# Fitting an antibody to an HMA domain-containing protein

How does an antibody grip a surface that is both greasy and charged? This site on an HMA domain-containing protein from the Microgenomates group sets proline, isoleucine and leucine beside a run of acids. Nonpolar side chains gain from leaving water, while carboxylates pay for it unless they find partners.

All structures and binding effects here are model predictions, and experiments might show otherwise.

Target sequence: MNNGQDNKPKVLRFSIKGMHCPSCAILIESDLEDAGVKVSCSYAKQLLEVETPFRSQASEGQAETEKTVKKVVEDLGYKIEAL

Starting antibody Fv: VH: QVQLQESGPGLVKPSETLSLTCTVSGGSSISSNHLWGWIRQPPGKGLEWIGSIDYEGITYYNPSLKSRVTISVDTSKNQFSLKMNSMTAADTAVYYCARVLTGYDEFTGRFIDFLIRYWGQGTLVTVSS VL: QSALTQPPSVSGAPGQRVAISCTGSSANTIDGNFVHWYQQLPRTAPKLLIYGNSEKLSGVPDRFSGSQSGTSASLVITGLQPEDEADYFCQSWDTRLGALVFGTGTKVTVL

The predicted pose of the binder on its target:
């Protein structure tokens, strides 16, 4: 039963290039969390996953999230591409 | 940007207790999964970690200082504090608060090294009669 | 005892290469744990320069590099510049002590 309060997170995925240690992933997660973004970063997969609320229809909201994610990650010195 | 600011007295008499507070601002919250630490540096000398605390109040102390140190957190105020008993002239130092990043690396199966992304400006504490 | 050992000072003329060693006294520190490096300009707080042995934040000049092998880590500055004059500290975790440990610090002087 979908009760309307259970949002199934839409997961945005990004490839991150240049992570050479697990500390890289921890730092990326920390800086993105400071920017209000809920994330999971995998050093082994070179992958960043970003959660958005289910029913965010928002091509504009998704674009703003992607812009924030890219800025934070690039300020840390990594290359990032949406998947 | 995350900012940390130390506050407290700059002068402490020998045998008295130092009490310092760190206020965290700039979009960060002490209720996050970070460790919040204290580090000191005697003038012209190196850095010494004093201890750290998580948002649940679990503390980690430098074994060499543990008997005189208490670190506490007040998540409602985004603050954490240091008390250090029985101060002597050897405790004269700049005291820094810091945000310490830590995590578990499932790839290697080990606890990932602790790194310090953000430091406070530091406050000089002089112990003098 | 668990401090990471660094040379007290190194110096070089502008454009020269300097290297700063950071040596642990046991395998419980650098060998098995990552090393981070901090730059401390006079009368300022340290700031993160290199993390995870060799990773650089955006804005850290290419002339800085870090490496780790065994119980030793190294920070190298190629093409030394006057603004690099500062104190440099390595830092790691000591698994046996359960403590953050800093190196003894190295003053870099630009001649």
């Amino acid at each position: 039963m979908n009760n309307g309060q259970d949002n199934k997170p839409k997961v945005l995925r990004f490839s991150i290039k240049g992570m050479h240690c697990p500390s890289c992933a921890i730092l990326i997660e920390s800086d993105l969390e400071d920017a209000g973004v809920k994330v999971s970063c995998s050093y082994a997969k070179q992958l960043l996953e970003v959660e958005t609320p289910f029913r965010s229809q928002a091509s504009e909201g998704q674009a703003e999230t992607e812009k924030t994610v890219k800025k934070v990650v690039e300020d840390l010195g990594y290359k990032i591409e949406a998947l | 940007q995350v900012q940390l600011q130390e506050s407290g007295p700059g002068l402490v008499k020998p045998s008295e207790t130092l009490s310092l507070t760190c206020t965290v601002s700039g979009g960060s919250s002490i209720s996050s999964n970070h460790l919040w630490g204290w580090i000191r540096q005697p003038p012209g000398k190196g850095l010494e970690w004093i201890g750290s605390i998580d948002y649940e109040g679990i503390t980690y102390y430098n074994p060499s200082l543990k008997s005189r140190v208490t670190i506490s957190v007040d998540t409602s105020k985004n603050q954490f504090s240091l008390k250090m008993n029985s101060m002597t002239a050897a405790d004269t130092a700049v005291y820094y608060c810091a945000r310490v990043l830590t995590g578990y690396d499932e790839f290697t199966g080990r606890f990932i090294d602790f790194l310090i992304r953000y430091w406070g400006q530091g406050t000089l504490v002089t112990v003098s009669s | 005892q668990s401090a990471l050992t660094q040379p007290p000072s190194v110096s070089g003329a502008p454009g020269q290469r300097v290297a700063i060693s950071c040596t642990g006294s046991s395998a419980n520190t650098i060998d098995g744990n990552f090393v981070h490096w901090y730059q401390q300009l006079p009368r300022t707080a340290p700031k993160l320069l290199i993390y995870g042995n060799s990773e650089k934040l955006s804005g850290v000049p290419d002339r800085f590099s870090g490496s780790q092998s065994g119980t030793s880590a190294s920070l190298v500055i190629t093409g030394l510049q006057p603004e690099d004059e500062a104190d440099y500290f390595c830092q790691s975790w000591d698994t046996r002590l359960g403590a953050l440990v800093f190196g003894t610090g190295t003053k870099v002087t630009v001649l």

Numbering runs sequentially along each chain, not by an antibody scheme. Each trial modifies the working design, the best so far.

## Trial 1: Heavy-chain Gly27 to Ile; light-chain Tyr51 to Arg, Gly52 to Thr

Q: Heavy-chain Gly27 grazes target Asp34, and light-chain Gly52 grazes target Cys21 and Ser23. Light-chain Tyr51 rests on target Ser23, Cys24 and Leu27 and hydrogen-bonds to Tyr78. Do these mutations make association less stable?

A: Yes, predicted association is far less stable, so the starting design stays. The variant cannot be placed reliably. Losing the tyrosine's ring and hydroxyl is one plausible cause.

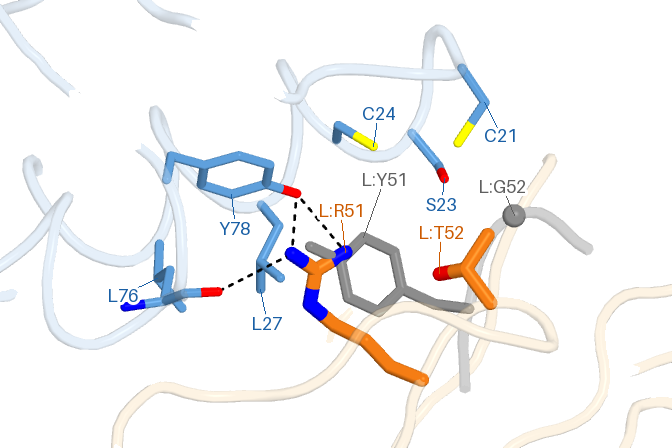
Light-chain Tyr51 to Arg and Gly52 to Thr, old side chains gray and new orange, with target Cys21, Ser23, Cys24, Leu27 and Tyr78 in blue. The close-ups each come from a single predicted structure, whose polar contacts are dashed; the discussion ignores those that don't recur across predictions.

## Trial 2: Heavy-chain Leu101 to Gly, Thr102 to Asn

Q: Heavy-chain Leu101 lies against target Leu27 and Ser30, while heavy-chain Thr102 brushes target Ile26. Is complex formation favoured or disfavoured?

A: Strongly disfavoured in the prediction, with no dependable binding geometry. Glycine probably leaves a gap where leucine covers the target helix.

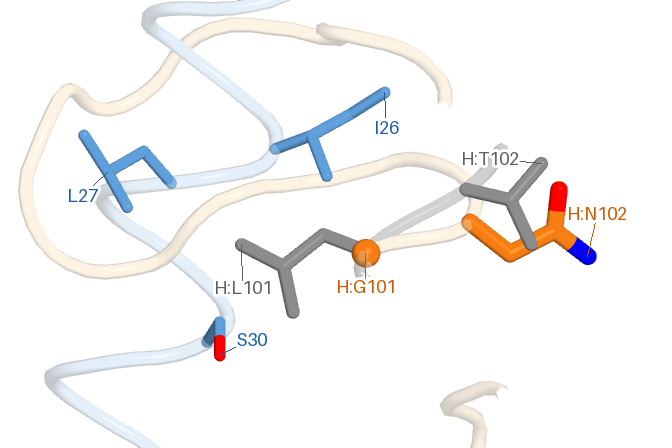
Heavy-chain Leu101 to Gly and Thr102 to Asn, overlaid on the earlier pose, with target Ile26, Leu27 and Ser30.

## Trial 3: Light-chain Tyr51 to Lys, Gly52 to Glu

Q: This tyrosine bonds to target Tyr78, and the glycine skims target Cys21 and Ser23. Does a charged pair strengthen or weaken the complex?

A: It weakens the modelled complex and leaves the contacts uncertain. Lysine, like arginine, may be a poor substitute for an aromatic ring.

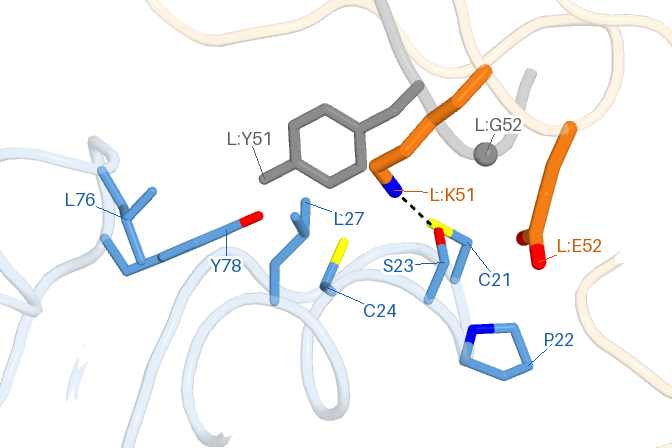
Light-chain Tyr51 to Lys and Gly52 to Glu, with target Cys21, Ser23, Cys24, Leu27 and Tyr78.

## Trial 4: Light-chain Phe34 to Glu, Lys56 to Ala

Q: Light-chain Phe34 covers target Cys21 and Pro22, and light-chain Lys56 just reaches target Leu76. Could these mutations give a tighter hold?

A: Yes, a tighter hold is predicted, and both join the working design. The glutamate hydrogen-bonds to target Ser23, while the alanine makes no lasting contact. An acceptor may suit that serine better than a ring does, though neither mutation is tested alone.

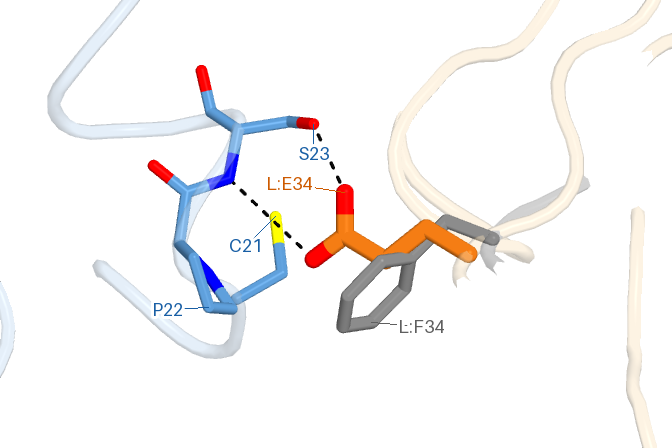
Light-chain Phe34 to Glu, with target Cys21, Pro22 and Ser23.

## Trial 5: Heavy-chain Arg117 to Tyr; light-chain Gly52 to Tyr, Leu57 to Tyr

Q: Heavy-chain Arg117 leans on target Leu27 and salt-bridges to Asp31. Light-chain Gly52 skims target Cys21 and Ser23, and light-chain Leu57 brushes target Leu27. Would this variant be preferred?

A: No, the working design is expected to bind far better. No trustworthy arrangement emerges. Tyrosine cannot replace the salt bridge, and the added rings may crowd the interface.

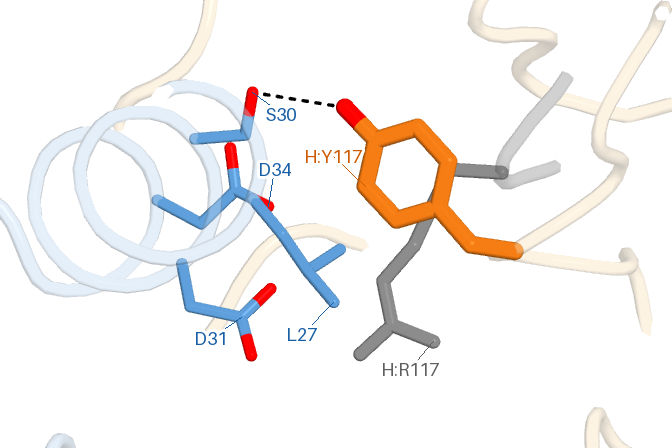
Heavy-chain Arg117 to Tyr, with target Leu27, Ser30, Asp31 and Asp34.

## Trial 6: Heavy-chain His34 to Lys, Asp113 to Arg; light-chain Glu55 to Met

Q: Heavy-chain His34 now only grazes target Ser30 and Glu33. Heavy-chain Asp113 sits against target Ile26, and light-chain Glu55 against target Cys24. What's the verdict?

A: Favourable: predicted binding improves, and all three carry forward. The lysine meets target Ser30 and salt-bridges to Glu33 and Asp34. The methionine settles against target His20, Cys24 and Tyr78, while the arginine has no steady partner. Heavy-chain Ser28 gains a backbone hydrogen bond to target Asp34. Charge pairing and removing acids from nonpolar surroundings could both contribute.

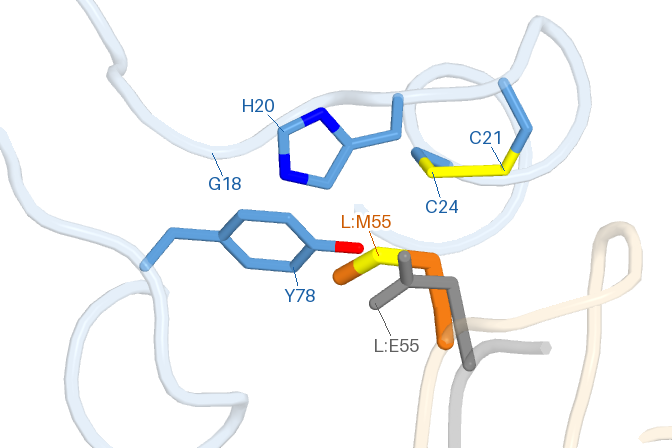
Light-chain Glu55 to Met, with target Gly18, His20, Cys21, Cys24 and Tyr78.

## Trial 7: Heavy-chain Gly103 to Ser, Phe107 to Asn

Q: Heavy-chain Gly103 brushes target Ile26, and heavy-chain Phe107 rests on target Ala44. Do these mutations make association less stable?

A: No, computed stability is about the same, and neither is kept. The serine meets target Ile26, but the asparagine disengages. Heavy-chain Arg113 gains target Pro22 and Ile26 as heavy-chain Ile112 loses target Pro22 and Ser23, so the changes may cancel.

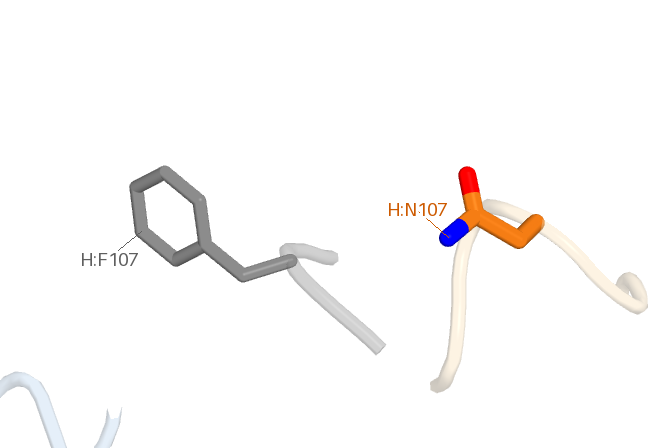
Heavy-chain Phe107 to Asn, the old binder overlaid on the new pose, with no target residue near enough to draw.

## Trial 8: Heavy-chain Gly27 to Thr; light-chain Gly52 to Ser

Q: The heavy-chain glycine grazes target Asp34, the light-chain one target Cys21 and Ser23. Is complex formation favoured or disfavoured by these small side chains?

A: Heavily disfavoured, the model predicts. Both keep their faint contacts, but hydrogen bonds vanish between the heavy-chain Ser28 backbone and target Asp34, and between light-chain Glu34 and the target Ser23 backbone. Either glycine may permit a loop shape that positions other residues.

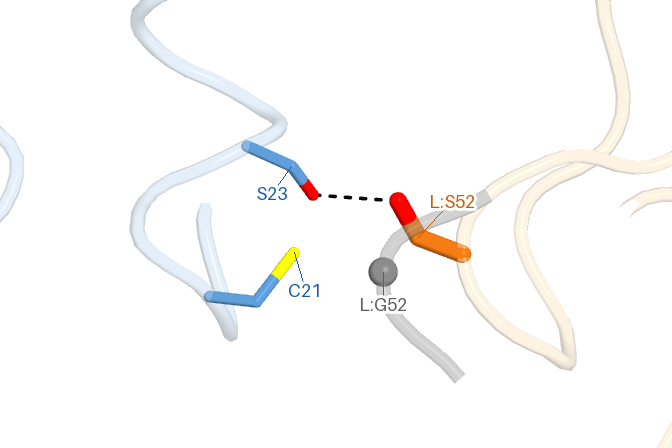
Light-chain Gly52 to Ser, with target Cys21 and Ser23.

## Trial 9: Heavy-chain Ser28 to Gly, Leu101 to Val

Q: The heavy-chain Ser28 backbone bonds to target Asp34, and heavy-chain Leu101 spans target Ile26, Leu27 and Ser30. Does shortening both strengthen or weaken the complex?

A: It weakens the predicted complex. Glycine retains a backbone bond, but valine misses target Ile26, and heavy-chain Lys34 loses its bridge to target Glu33. As in trial 2, leucine's reach seems to matter.

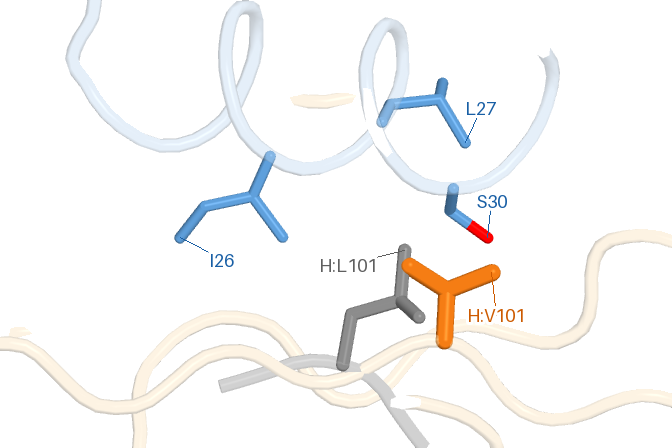
Heavy-chain Leu101 to Val, with target Ile26, Leu27 and Ser30.

## Trial 10: Heavy-chain Phe107 to Leu; light-chain Gly52 to Arg, Ser58 to Thr

Q: Heavy-chain Phe107 contacts target Ala44, and light-chain Gly52 skims target Cys21 and Ser23. Light-chain Ser58 touches target Leu76 and bonds to the Asp75 backbone. Could these mutations tighten the hold?

A: No, the computed hold is much looser, and the placement is uncertain. Arginine may not fit in the glycine's space, although the blame cannot be assigned.

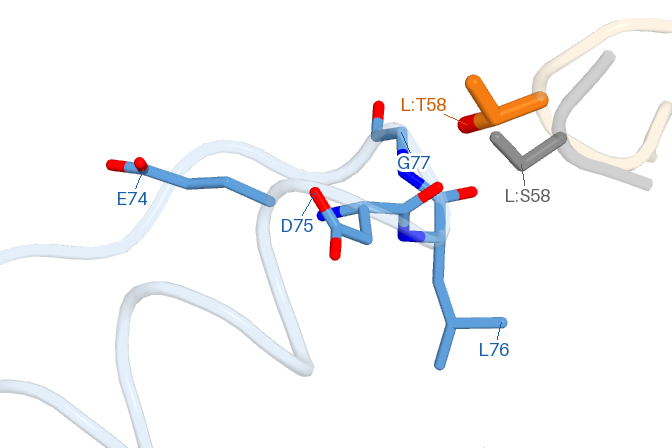
Light-chain Ser58 to Thr, overlaid on the earlier pose, with target Glu74, Asp75, Leu76 and Gly77.

## Trial 11: Heavy-chain Glu106 to Pro, Ile112 to Leu, Arg117 to Ala

Q: The glutamate has no steady target partner. The isoleucine covers target Pro22, Ser23 and Ile26, and the arginine engages target Leu27 and Asp31. Would this variant be preferred?

A: No, the working design binds far better in the model. Without a reliable structure, the arginine's salt bridge is again a suspect, and proline may also distort the loop.

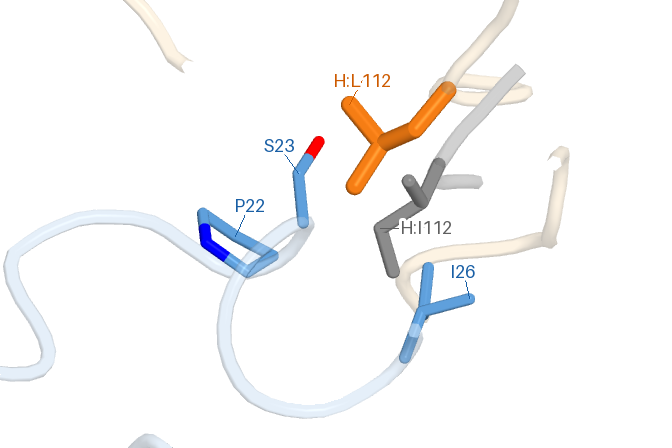
Heavy-chain Ile112 to Leu, with target Pro22, Ser23 and Ile26.

## Trial 12: Heavy-chain Phe107 to Leu; light-chain Leu57 to Phe

Q: Heavy-chain Phe107 rests on target Ala44, and light-chain Leu57 just reaches target Leu27 and Leu76. What's the verdict on exchanging them?

A: Favourable: modelled binding improves, and both are kept. The new phenylalanine presses on target Leu27, and the new leucine on target Tyr43 and Ala44. Heavy-chain Asp105 gains a hydrogen bond to target Tyr43, and heavy-chain Glu106 meets target Ser42, suggesting a better-seated loop. The same leucine appears in trial 10, which points to its companions as the trouble there.

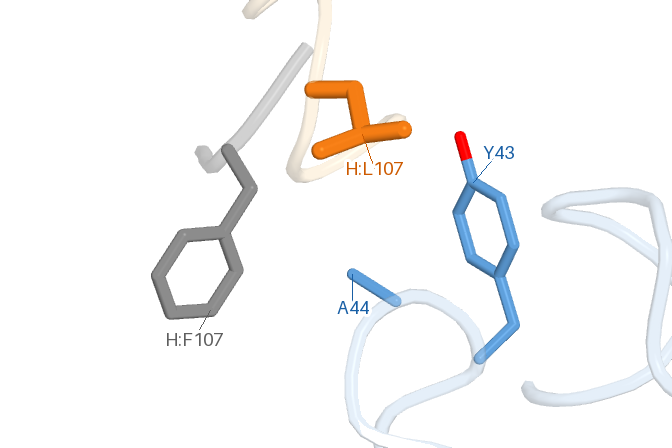
Heavy-chain Phe107 to Leu, the old binder overlaid on the new pose, with target Tyr43 and Ala44.

## Trial 13: Heavy-chain Gly103 to Pro, Leu115 to Val; light-chain Gly52 to Lys

Q: Heavy-chain Gly103 and Leu115 graze target Ile26 and Leu27 respectively, and light-chain Gly52 skims target Cys21 and Ser23. Do these mutations destabilise association?

A: Yes, predicted stability falls sharply, with no credible docking. Lightly touching glycines may still supply needed room or flexibility.

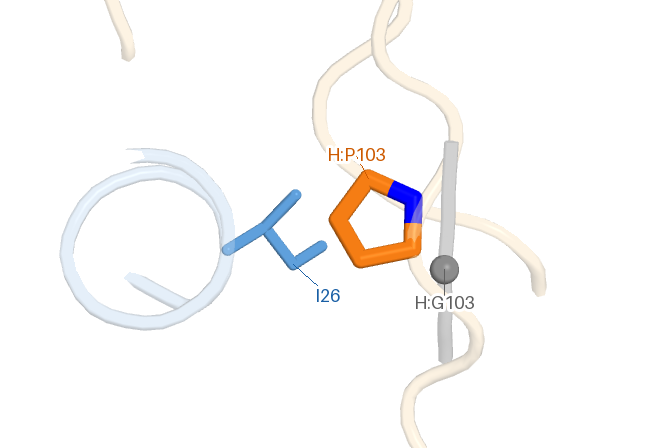
Heavy-chain Gly103 to Pro, overlaid on the earlier pose, with target Ile26.

## Trial 14: Heavy-chain Leu107 to Asp, Ile112 to Leu; light-chain Ser58 to Tyr

Q: Heavy-chain Leu107 covers target Tyr43 and Ala44, and heavy-chain Ile112 covers target Pro22 and Ile26. Light-chain Ser58 bonds to the target Asp75 backbone. Is complex formation favoured or disfavoured?

A: Disfavoured, by prediction. The new leucine preserves the isoleucine's contacts, but the tyrosine trades a hydrogen bond for simple contact. Heavy-chain Asp107 and Asp105 both lose target Tyr43, perhaps because neighbouring acids repel.

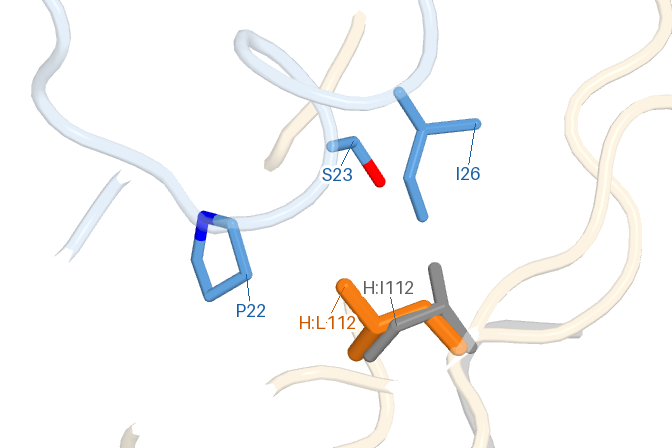
Heavy-chain Ile112 to Leu, with target Pro22, Ser23 and Ile26.

## Trial 15: Heavy-chain Asn33 to Lys; light-chain Thr29 to Ser

Q: Heavy-chain Asn33 hydrogen-bonds to target Glu29, while light-chain Thr29 has no lasting target contact. Do these mutations strengthen or weaken the complex?

A: Neither, in the model, so the working design stays. The lysine salt-bridges to target Glu29 and heavy-chain Glu106 bonds to the target Ala44 backbone, but heavy-chain Ser31 loses its bond to target Glu33. Trading polar contacts apparently brings no net gain.

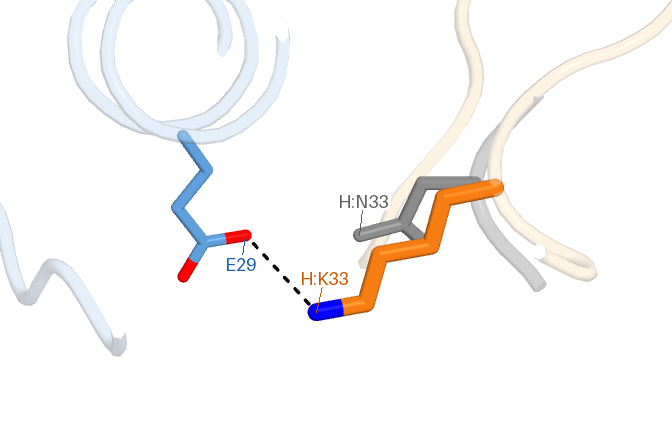
Heavy-chain Asn33 to Lys, with target Glu29.

## What this target wants

The best design comes from trial 12, includes the mutations of trials 4 and 6, and is predicted to bind far better than the start, with a confidently modelled interface.

Final sequence: VH: QVQLQESGPGLVKPSETLSLTCTVSGGSSISSNKLWGWIRQPPGKGLEWIGSIDYEGITYYNPSLKSRVTISVDTSKNQFSLKMNSMTAADTAVYYCARVLTGYDELTGRFIRFLIRYWGQGTLVTVSS VL: QSALTQPPSVSGAPGQRVAISCTGSSANTIDGNEVHWYQQLPRTAPKLLIYGNSMAFSGVPDRFSGSQSGTSASLVITGLQPEDEADYFCQSWDTRLGALVFGTGTKVTVL

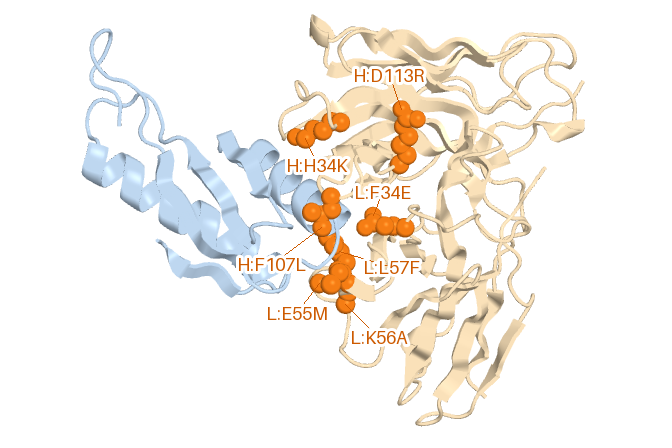
The final complex, target pale blue and binder pale orange, with side chains that differ from the start as orange spheres.

The predictions favour nonpolar cover for target Pro22, Cys24, Ile26 and Leu27, supplied by heavy-chain Leu101 and Ile112 and light-chain Tyr51, Met55 and Phe57. Heavy-chain Leu107 extends that cover to target Tyr43 and Ala44.

Around this centre they favour positive heavy-chain Lys34 and Arg117 facing target Asp31, Glu33 and Asp34. Hydrogen bonds complete the rim, notably from light-chain Glu34 and Ser58 and heavy-chain Asp105 and Glu106.

They disfavour shortening heavy-chain Leu101, removing the charge of heavy-chain Arg117, putting a positive charge in place of light-chain Tyr51, and every tested replacement of light-chain Gly52. Because the mutations always come in groups, each single-position lesson remains an inference.